Target, a GP-PDE domain-containing protein from Gammaproteobacteria: MSASRLLSPLPDLIAQRGNAEEYPENTLPALRSALDLGARHVAFDVQLSADRQPVLLNDANLKRMTGLDRSALAMTWPQLAEVSVSEPDRFQQKYTDIGVPTLAQAVSLIGTHPAVTAFVEIKRASLRVFGADVVVRKICEVLKPVVRQCVLVSRDLAAVHHVRQISSYRVGWILSEYSNLSALKSEALVPDYLLCDQELLTDTSAQLWRGPWRWAILNVSSREAAAQLAARGARLVATTAYRKVLREFKSNAP

Starting nanobody (VHH), numbered sequentially along the chain: EVQLVESGGGLVQPGGSLTLSCAASGFTSSILYMAWYRQAPGKKRELVAGVSDDGDTKYMDSVKGRFTISRDNAKNSVYLQMNSLRAEDTAVYYCAAYTRDGGGRILQYWGQGTLVTVSS

The predicted pose of the binder on its target:
């Protein structure tokens, strides 16, 4: 063996909510920045407005992203179109002219990068308010121009089943717990992807459940963690610190 | 056409052994994963054991140490050696094979099933 150590293989890297490190999450600038950095995988969250416009938002309530203590699910798109996304707890007044994106705007951007895969999360809040059939059908309709680039994911298992029943999109299930029961449900569903927050993986040495699915581990903020997860079977990791982790991935540091 | 053909099921006394076999034919792409499932009357189908194309195996807890899954990639065949059989192992056993289509979507194929009966 030479004096140099073989580096652990690294998983693919997902820009979680775009380049959320540098821009407000789930915005067009955040997504565009990730794409400009060469991201081959992006992820973002979708909610529906009161008049059923799909928009990019994680939280149903707008307070964290805009300072406005209102539910986006109770606002029409014309009302939401007036709202400025500043993410004030992180960015204060740095960003004053960024809006809530529509899913259609994200589709236009993703379509200009045909090699990019988008993980599109269907949020439980919208599923609860509008019903799974309404939410899933509306999102699938808007995503149609980029159907081959999308993986539809949700924490809501019934919604994942519904996407599979009514469409040809790839699907993923985001686990709420890493348990024997979840493993049994995964074997019954057989999704294209299983997704799991790193915090749920309390046994740091155990292999991830084997199966035909690809694993994506969420909220991973370092090369070291990513490499350990890849050794355990993770094909992808997602990070909100995209530039930082990308820089670490490109490092030849031992 | 794609076919999975199971054999080896039958009637056996508790403590006995059986070997199940499944031969896959008609596949035009690599088989990523092969598995045995079982379904007892009135219960949901459950994974018994699985094996990837690189030989990694997985077993349900109740069969560990008693069952061994193996795969012959040259023959596209999967085997389940079942030892120390118990009454609760009575079920229809199904072979499954998994590929990906050109878009990356998992395609799942099933055999017709073979009955294993363990008399108490």
């Amino acid at each position: 063996m030479s004096a140099s150590r073989l580096l652990s293989p690294l998983p693919d890297l997902i820009a979680q909510r775009g380049n959320a490190e540098e821009y407000p999450e789930n915005t067009l600038p955040a997504l565009r920045s990730a794409l400009d950095l060469g991201a081959r995988h992006v992820a973002f969250d979708v909610q529906l407005s009161a008049d059923r416009q799909p928009v990019l938002l994680n939280d149903a309530n707008l307070k964290r992203m805009t300072g406005l203590d209102r539910s986006a699910l109770a606002m029409t798109w014309p009302q939401l179109a007036e709202v400025s996304v500043s993410e004030p707890d992180r960015f204060q007044q740095k960003y004053t002219d960024i809006g809530v994106p529509t899913l259609a705007q994200a589709v236009s951007l993703i379509g200009t990068h045909p090699a990019v895969t988008a993980f599109v999360e269907i949020k439980r809040a919208s599923l609860r308010v509008f019903g799974a059939d309404v939410v899933v059908r509306k999102i699938c309709e808007v995503l149609k121009p980029v159907v081959r680039q999308c993986v539809l994911v949700s924490r809501d298992l019934a919604a994942v089943h519904h996407v599979r029943q009514i469409s040809s999109y790839r699907v993923g299930w985001i686990l709420s717990e890493y348990s024997n029961l979840s493993a049994l449900k995964s074997e019954a569903l057989v999704p294209d992807y299983l997704l799991c927050d790193q915090e749920l993986l309390t046994d740091t040495s155990a292999q991830l459940w084997r199966g035909p699915w690809r694993w994506a581990i969420l909220n991973v903020s370092s090369r070291e963690a990513a490499a350990q997860l890849a050794a355990r079977g993770a094909r992808l990791v997602a990070t909100t610190a995209y530039r930082k982790v990308l820089r670490e991935f490109k490092s030849n540091a031992p | 056409e794609v076919q999975l053909v199971e054999s080896g099921g039958g009637l056996v006394q508790p403590g006995g052994s059986l070997t199940l076999s499944c031969a896959a034919s008609g596949f035009t792409s690599s088989i990523l994963y092969m598995a045995w499932y079982r379904q007892a009357p009135g219960k949901k189908r459950e994974l018994v054991a699985g094996v990837s194309d690189d030989g990694d195996t997985k077993y349900m807890d109740s069969v560990k140490g008693r069952f061994t899954i193996s795969r012959d990639n040259a023959k596209n065949s999967v085997y389940l050696q079942m030892n120390s059989l118990r009454a609760e192992d009575t079920a229809v056993y199904y072979c499954a094979a998994y590929t990906r289509d050109g878009g990356g979507r998992i395609l799942q194929y099933w055999g017709q099933g073979t009955l294993v009966t363990v008399s108490s």

All structures and effects on binding here were computed from predicted interfaces, not measured.

## Design 1: G103F

G103F produced tighter predicted binding than the starting design. The glycine, in the binder's CDR3, had only grazed target R170. Phenylalanine lay against target R148, a helix residue, while its backbone hydrogen-bonded to R170. Aromatic rings pair well with arginine, so either new contact may have helped. This design became the running best.

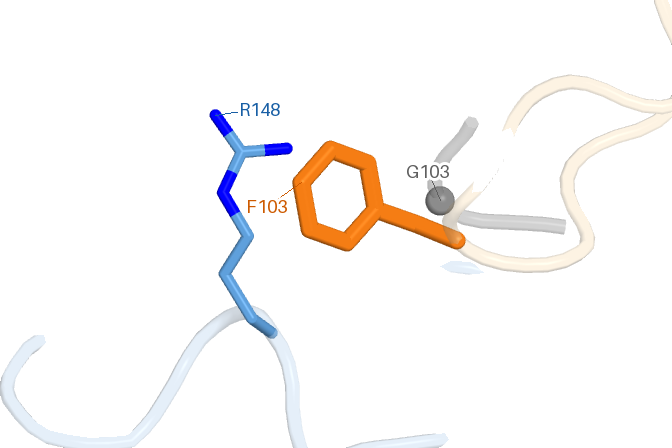
G103F beside target R148, with the old side chain gray, the new one orange and target residues blue. In every panel, a dashed line is a polar contact in that particular model; a bond that most other predictions lack is treated as absent in the text.

## Design 2: Y33T

The modelled interaction of the Y33T variant lost strength against the running best. In CDR1, tyrosine had covered the target loop residues G211 and P212, whereas threonine scarcely reached P212. The short side chain probably could not replace a ring lying across glycine and proline. Tyrosine stayed.

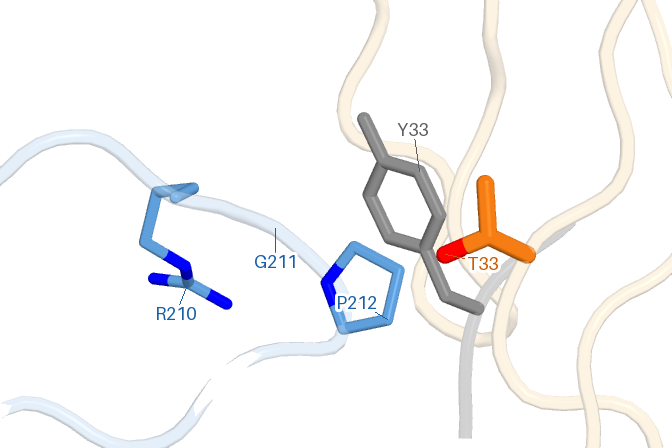
Y33T with target R210, G211 and P212.

## Design 3: R100G

After R100G, the binder was predicted to hold the target far more loosely than the running best did. This CDR3 arginine had hydrogen-bonded to the backbone of target P212 and rested against target R214, despite their shared positive charge. The variant could not be placed reliably, so it is only an inference that those contacts outweighed the repulsion. Arginine was kept.

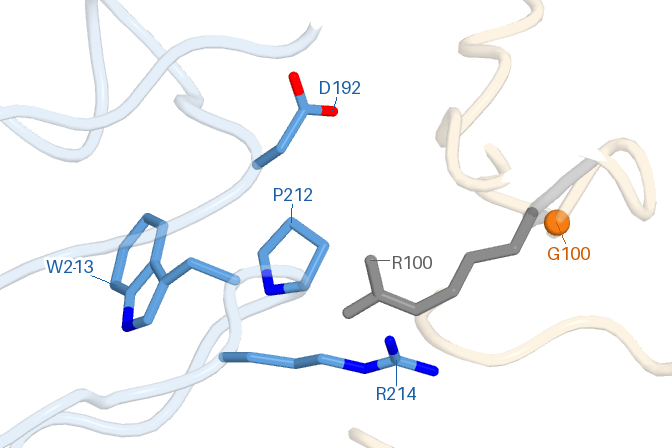
R100G laid onto the earlier design's pose, with target D192, P212, W213 and R214.

## Design 4: Y33W

Y33W pushed predicted binding sharply upward. Tryptophan kept the tyrosine's contacts with target G211 and P212 and extended to R210. Binder L32 also settled against target P212, while binder I106 lost touch with target V190. The broader ring appeared to cover this loop better in this sequence background. The design carrying Y33W/G103F became the running best.

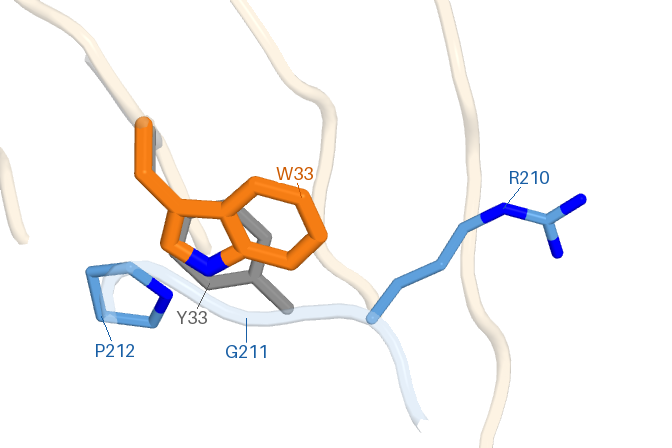
Y33W with target R210, G211 and P212.

## Design 5: W33K

Modelling suggested that W33K hindered recognition of the target. Lysine left the target's R210–P212 stretch, lying against V190 and forming a salt bridge with E187 and a hydrogen bond to its backbone. The pose shifted, bringing binder framework residues Y37 and L47 against target A188. Binder Y37 lost its hydrogen bond to the E187 backbone, and binder K58 lost both its E187 salt bridge and its bond to the R210 backbone. The new charge pair apparently did not repay these losses, and tryptophan stayed.

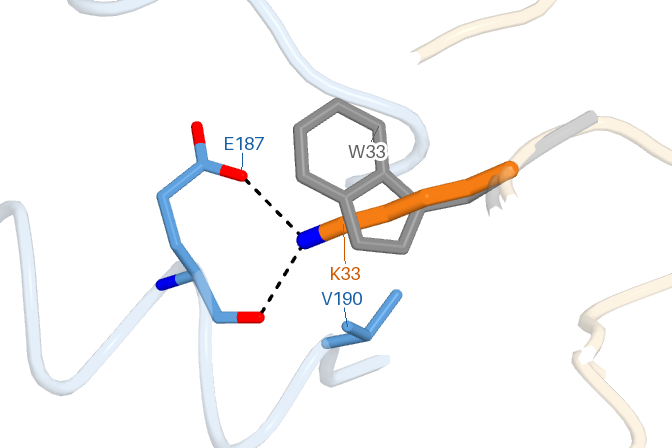
W33K with target E187 and V190, the old binder laid onto the new pose.

## Design 6: Y98R

The Y98R variant was computed to bind much less tightly than the running best. The CDR3 tyrosine had sat against target V190 and P212, both nonpolar. No dependable pose emerged for the variant, but a flexible, charged side chain would plausibly suit that patch less well than a ring. The substitution was dropped.

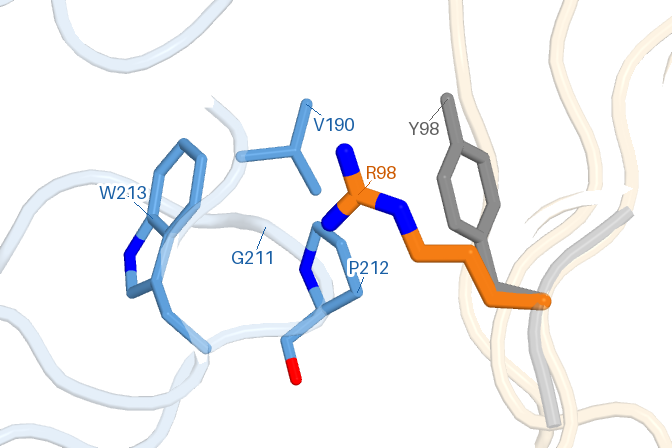
Y98R laid onto the earlier design's pose, with target V190, G211, P212 and W213.

## Design 7: L32T/F103D/I106M

What L32T/F103D/I106M produced was far weaker predicted binding. In CDR1, threonine lost the leucine's contact with target P212 and found no consistent partner. In CDR3, aspartate kept the contacts with target R148 and R170 and added a salt bridge to R148. Methionine preserved the isoleucine's contacts with target D192 and P212 and also reached V190.

Elsewhere, binder R100 gained a salt bridge with target D192, while target E187 lost its hydrogen bond from binder Y37 and its packing with binder K58. Losing nonpolar surface at binder positions 32 and 103 may have mattered, but no single substitution could be blamed. None was carried forward.

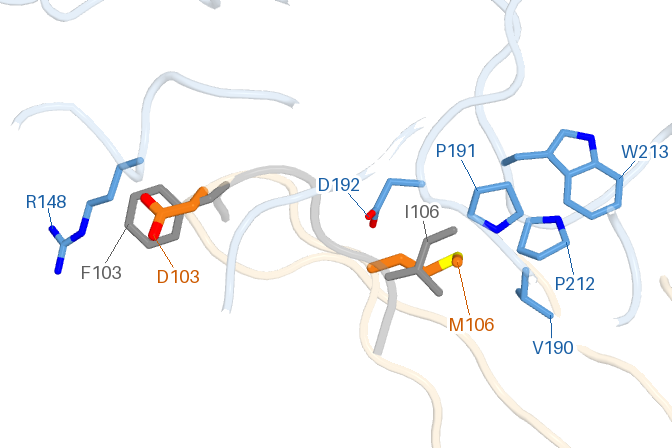
I106M and F103D with target R148, V190, P191, D192, P212 and W213.

## Design 8: F103E

The computed interaction of the F103E variant lost strength against the running best. Like phenylalanine, glutamate lay against target R148 and kept the backbone hydrogen bond to target R170, and it added a salt bridge with R148. The contacts alone did not explain the decline. Possibly the charge pair did not offset the cost of shedding water. Phenylalanine was retained.

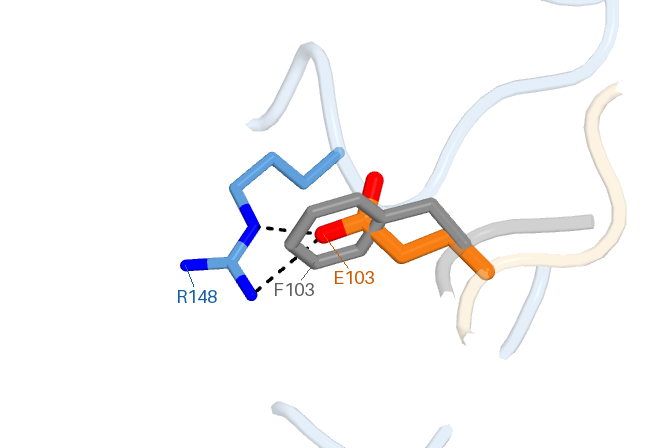
F103E beside target R148.

## Design 9: W33N

After W33N, the binder was expected to grip the target far more loosely than the running best did. Asparagine touched target P212 but no longer R210 or G211. Packing also disappeared between binder L32 and target P212, binder K58 and target R210, and binder R105 and target R170. As with threonine, a small polar residue seemed a poor substitute for a ring, and the running best stood.

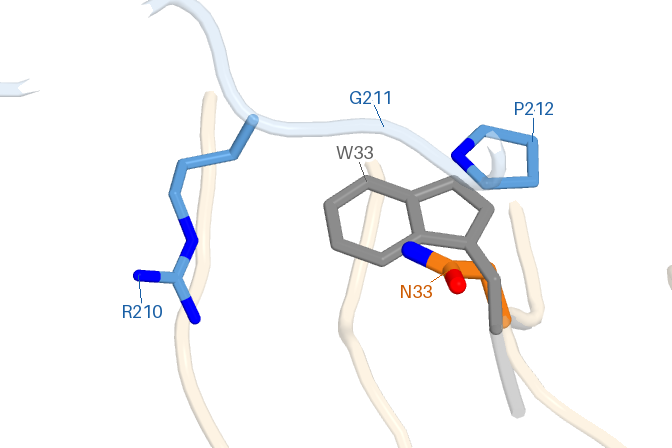
W33N with target R210, G211 and P212.

## Design 10: G104Y

G104Y drove predicted binding steeply downward. This CDR3 glycine had only brushed target R170, D192 and R214, and the variant yielded no trustworthy placement. Glycine may have allowed a turn or a close approach that a bulky ring could not accommodate. It was kept.

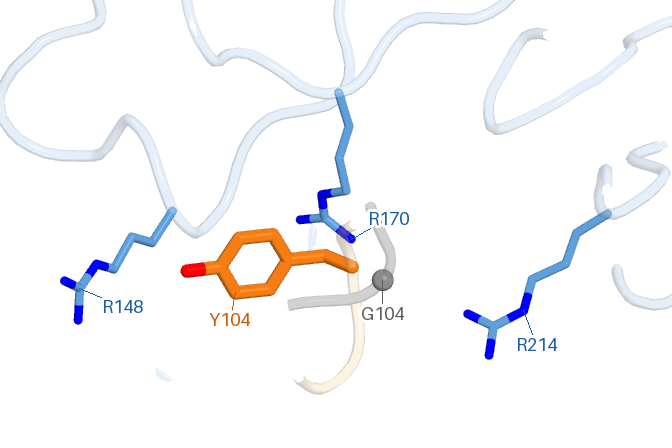
G104Y laid onto the earlier design's pose, with target R148, R170 and R214.

## Design 11: I106P

The model suggested that I106P severely hindered recognition of the target. In CDR3, isoleucine had nestled against target D192 and P212, with its backbone hydrogen-bonded to D192. Proline lacks a backbone NH and restricts loop shape, so it may have disrupted that arrangement, although the variant's pose was too uncertain to tell. Isoleucine stayed.

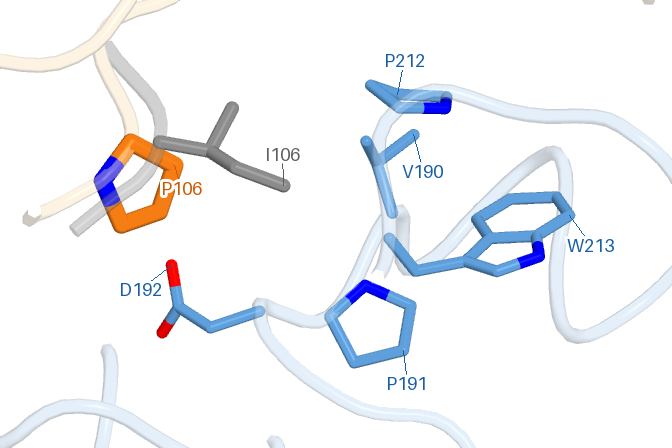
I106P laid onto the earlier design's pose, with target V190, P191, D192, P212 and W213.

## Design 12: D56G/K58N/Y98F

The D56G/K58N/Y98F variant was predicted to bind more tightly than the running best. In CDR2, position 56 only skimmed target R210, before and after. At position 58, asparagine traded the lysine's salt bridge with target E187 for a hydrogen bond and kept the bond to the R210 backbone, though it no longer packed against either residue.

In CDR3, phenylalanine retained the contacts with target V190 and P212, suggesting that the tyrosine hydroxyl was dispensable, and binder I106 regained V190. The improvement could not be assigned to any one substitution. All three entered the running best.

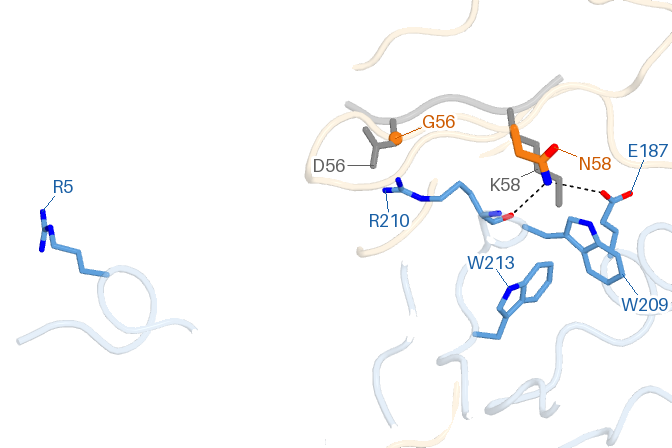
K58N and D56G with target R5, E187, W209, R210 and W213.

## Design 13: G104W

G104W produced much weaker modelled binding. Glycine had made only glancing contact with target R170 and D192, whereas tryptophan leaned on R214 in a target strand. That added contact did not account for the drop. Together with G104Y, the result suggested that this point in the binder's loop tolerated large rings poorly. Glycine remained.

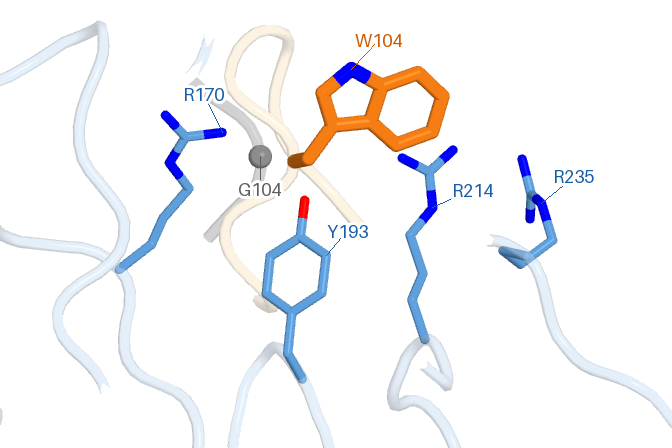
G104W with target R170, Y193, R214 and R235.

## Design 14: W33Y

The predicted interaction of the W33Y variant roughly kept the strength of the running best. Tyrosine covered target G211 and P212 without reaching R210, and binder N58 lost its hydrogen bond to the R210 backbone. Tryptophan's large earlier advantage therefore seemed to depend on the surrounding sequence, which now included D56G/K58N/Y98F, though the contacts did not show why. Tryptophan was retained.

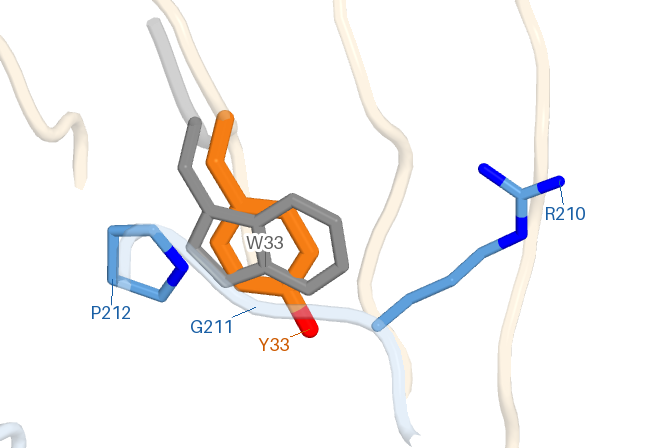
W33Y with target R210, G211 and P212.

## The final design and the target's preferences

Design 12 was the best overall, carrying Y33W/D56G/K58N/Y98F/G103F. Its interface was modelled with confidence, and its predicted binding was far better than that of the starting design.

Final sequence: EVQLVESGGGLVQPGGSLTLSCAASGFTSSILWMAWYRQAPGKKRELVAGVSDDGGTNYMDSVKGRFTISRDNAKNSVYLQMNSLRAEDTAVYYCAAFTRDGFGRILQYWGQGTLVTVSS

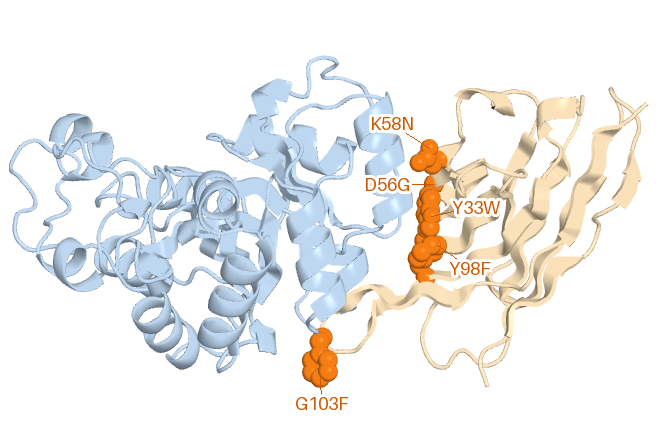
The whole final complex, with the target pale blue, the binder pale orange and side chains that differ from the start as orange spheres.

The predictions favored a nonpolar cluster around target P212 and V190, supplied by binder L32, W33, F98 and I106. Binder position 33 did best with an aromatic ring, with tryptophan and tyrosine comparable in the final background. Position 98 accepted tyrosine or phenylalanine, and position 103 preferred phenylalanine against target R148 to glycine or glutamate.

Around that cluster, the favored design kept binder R100 bonded to the target P212 backbone and the binder I106 backbone bonded to target D192. Binder N58 linked target E187 and R210, although it was never assessed alone. Binder Y37 and L47 met target E187, binder D54 formed a salt bridge with target R210, and binder R105 lay against target S168 and R170, but these positions were not varied.

In the binder, the predictions argued against small polar residues or lysine at 33, arginine at 98, glycine at 100, large aromatics at 104 and proline at 106. They also disfavored trading a ring for a salt bridge: every design that did so was predicted to bind more weakly.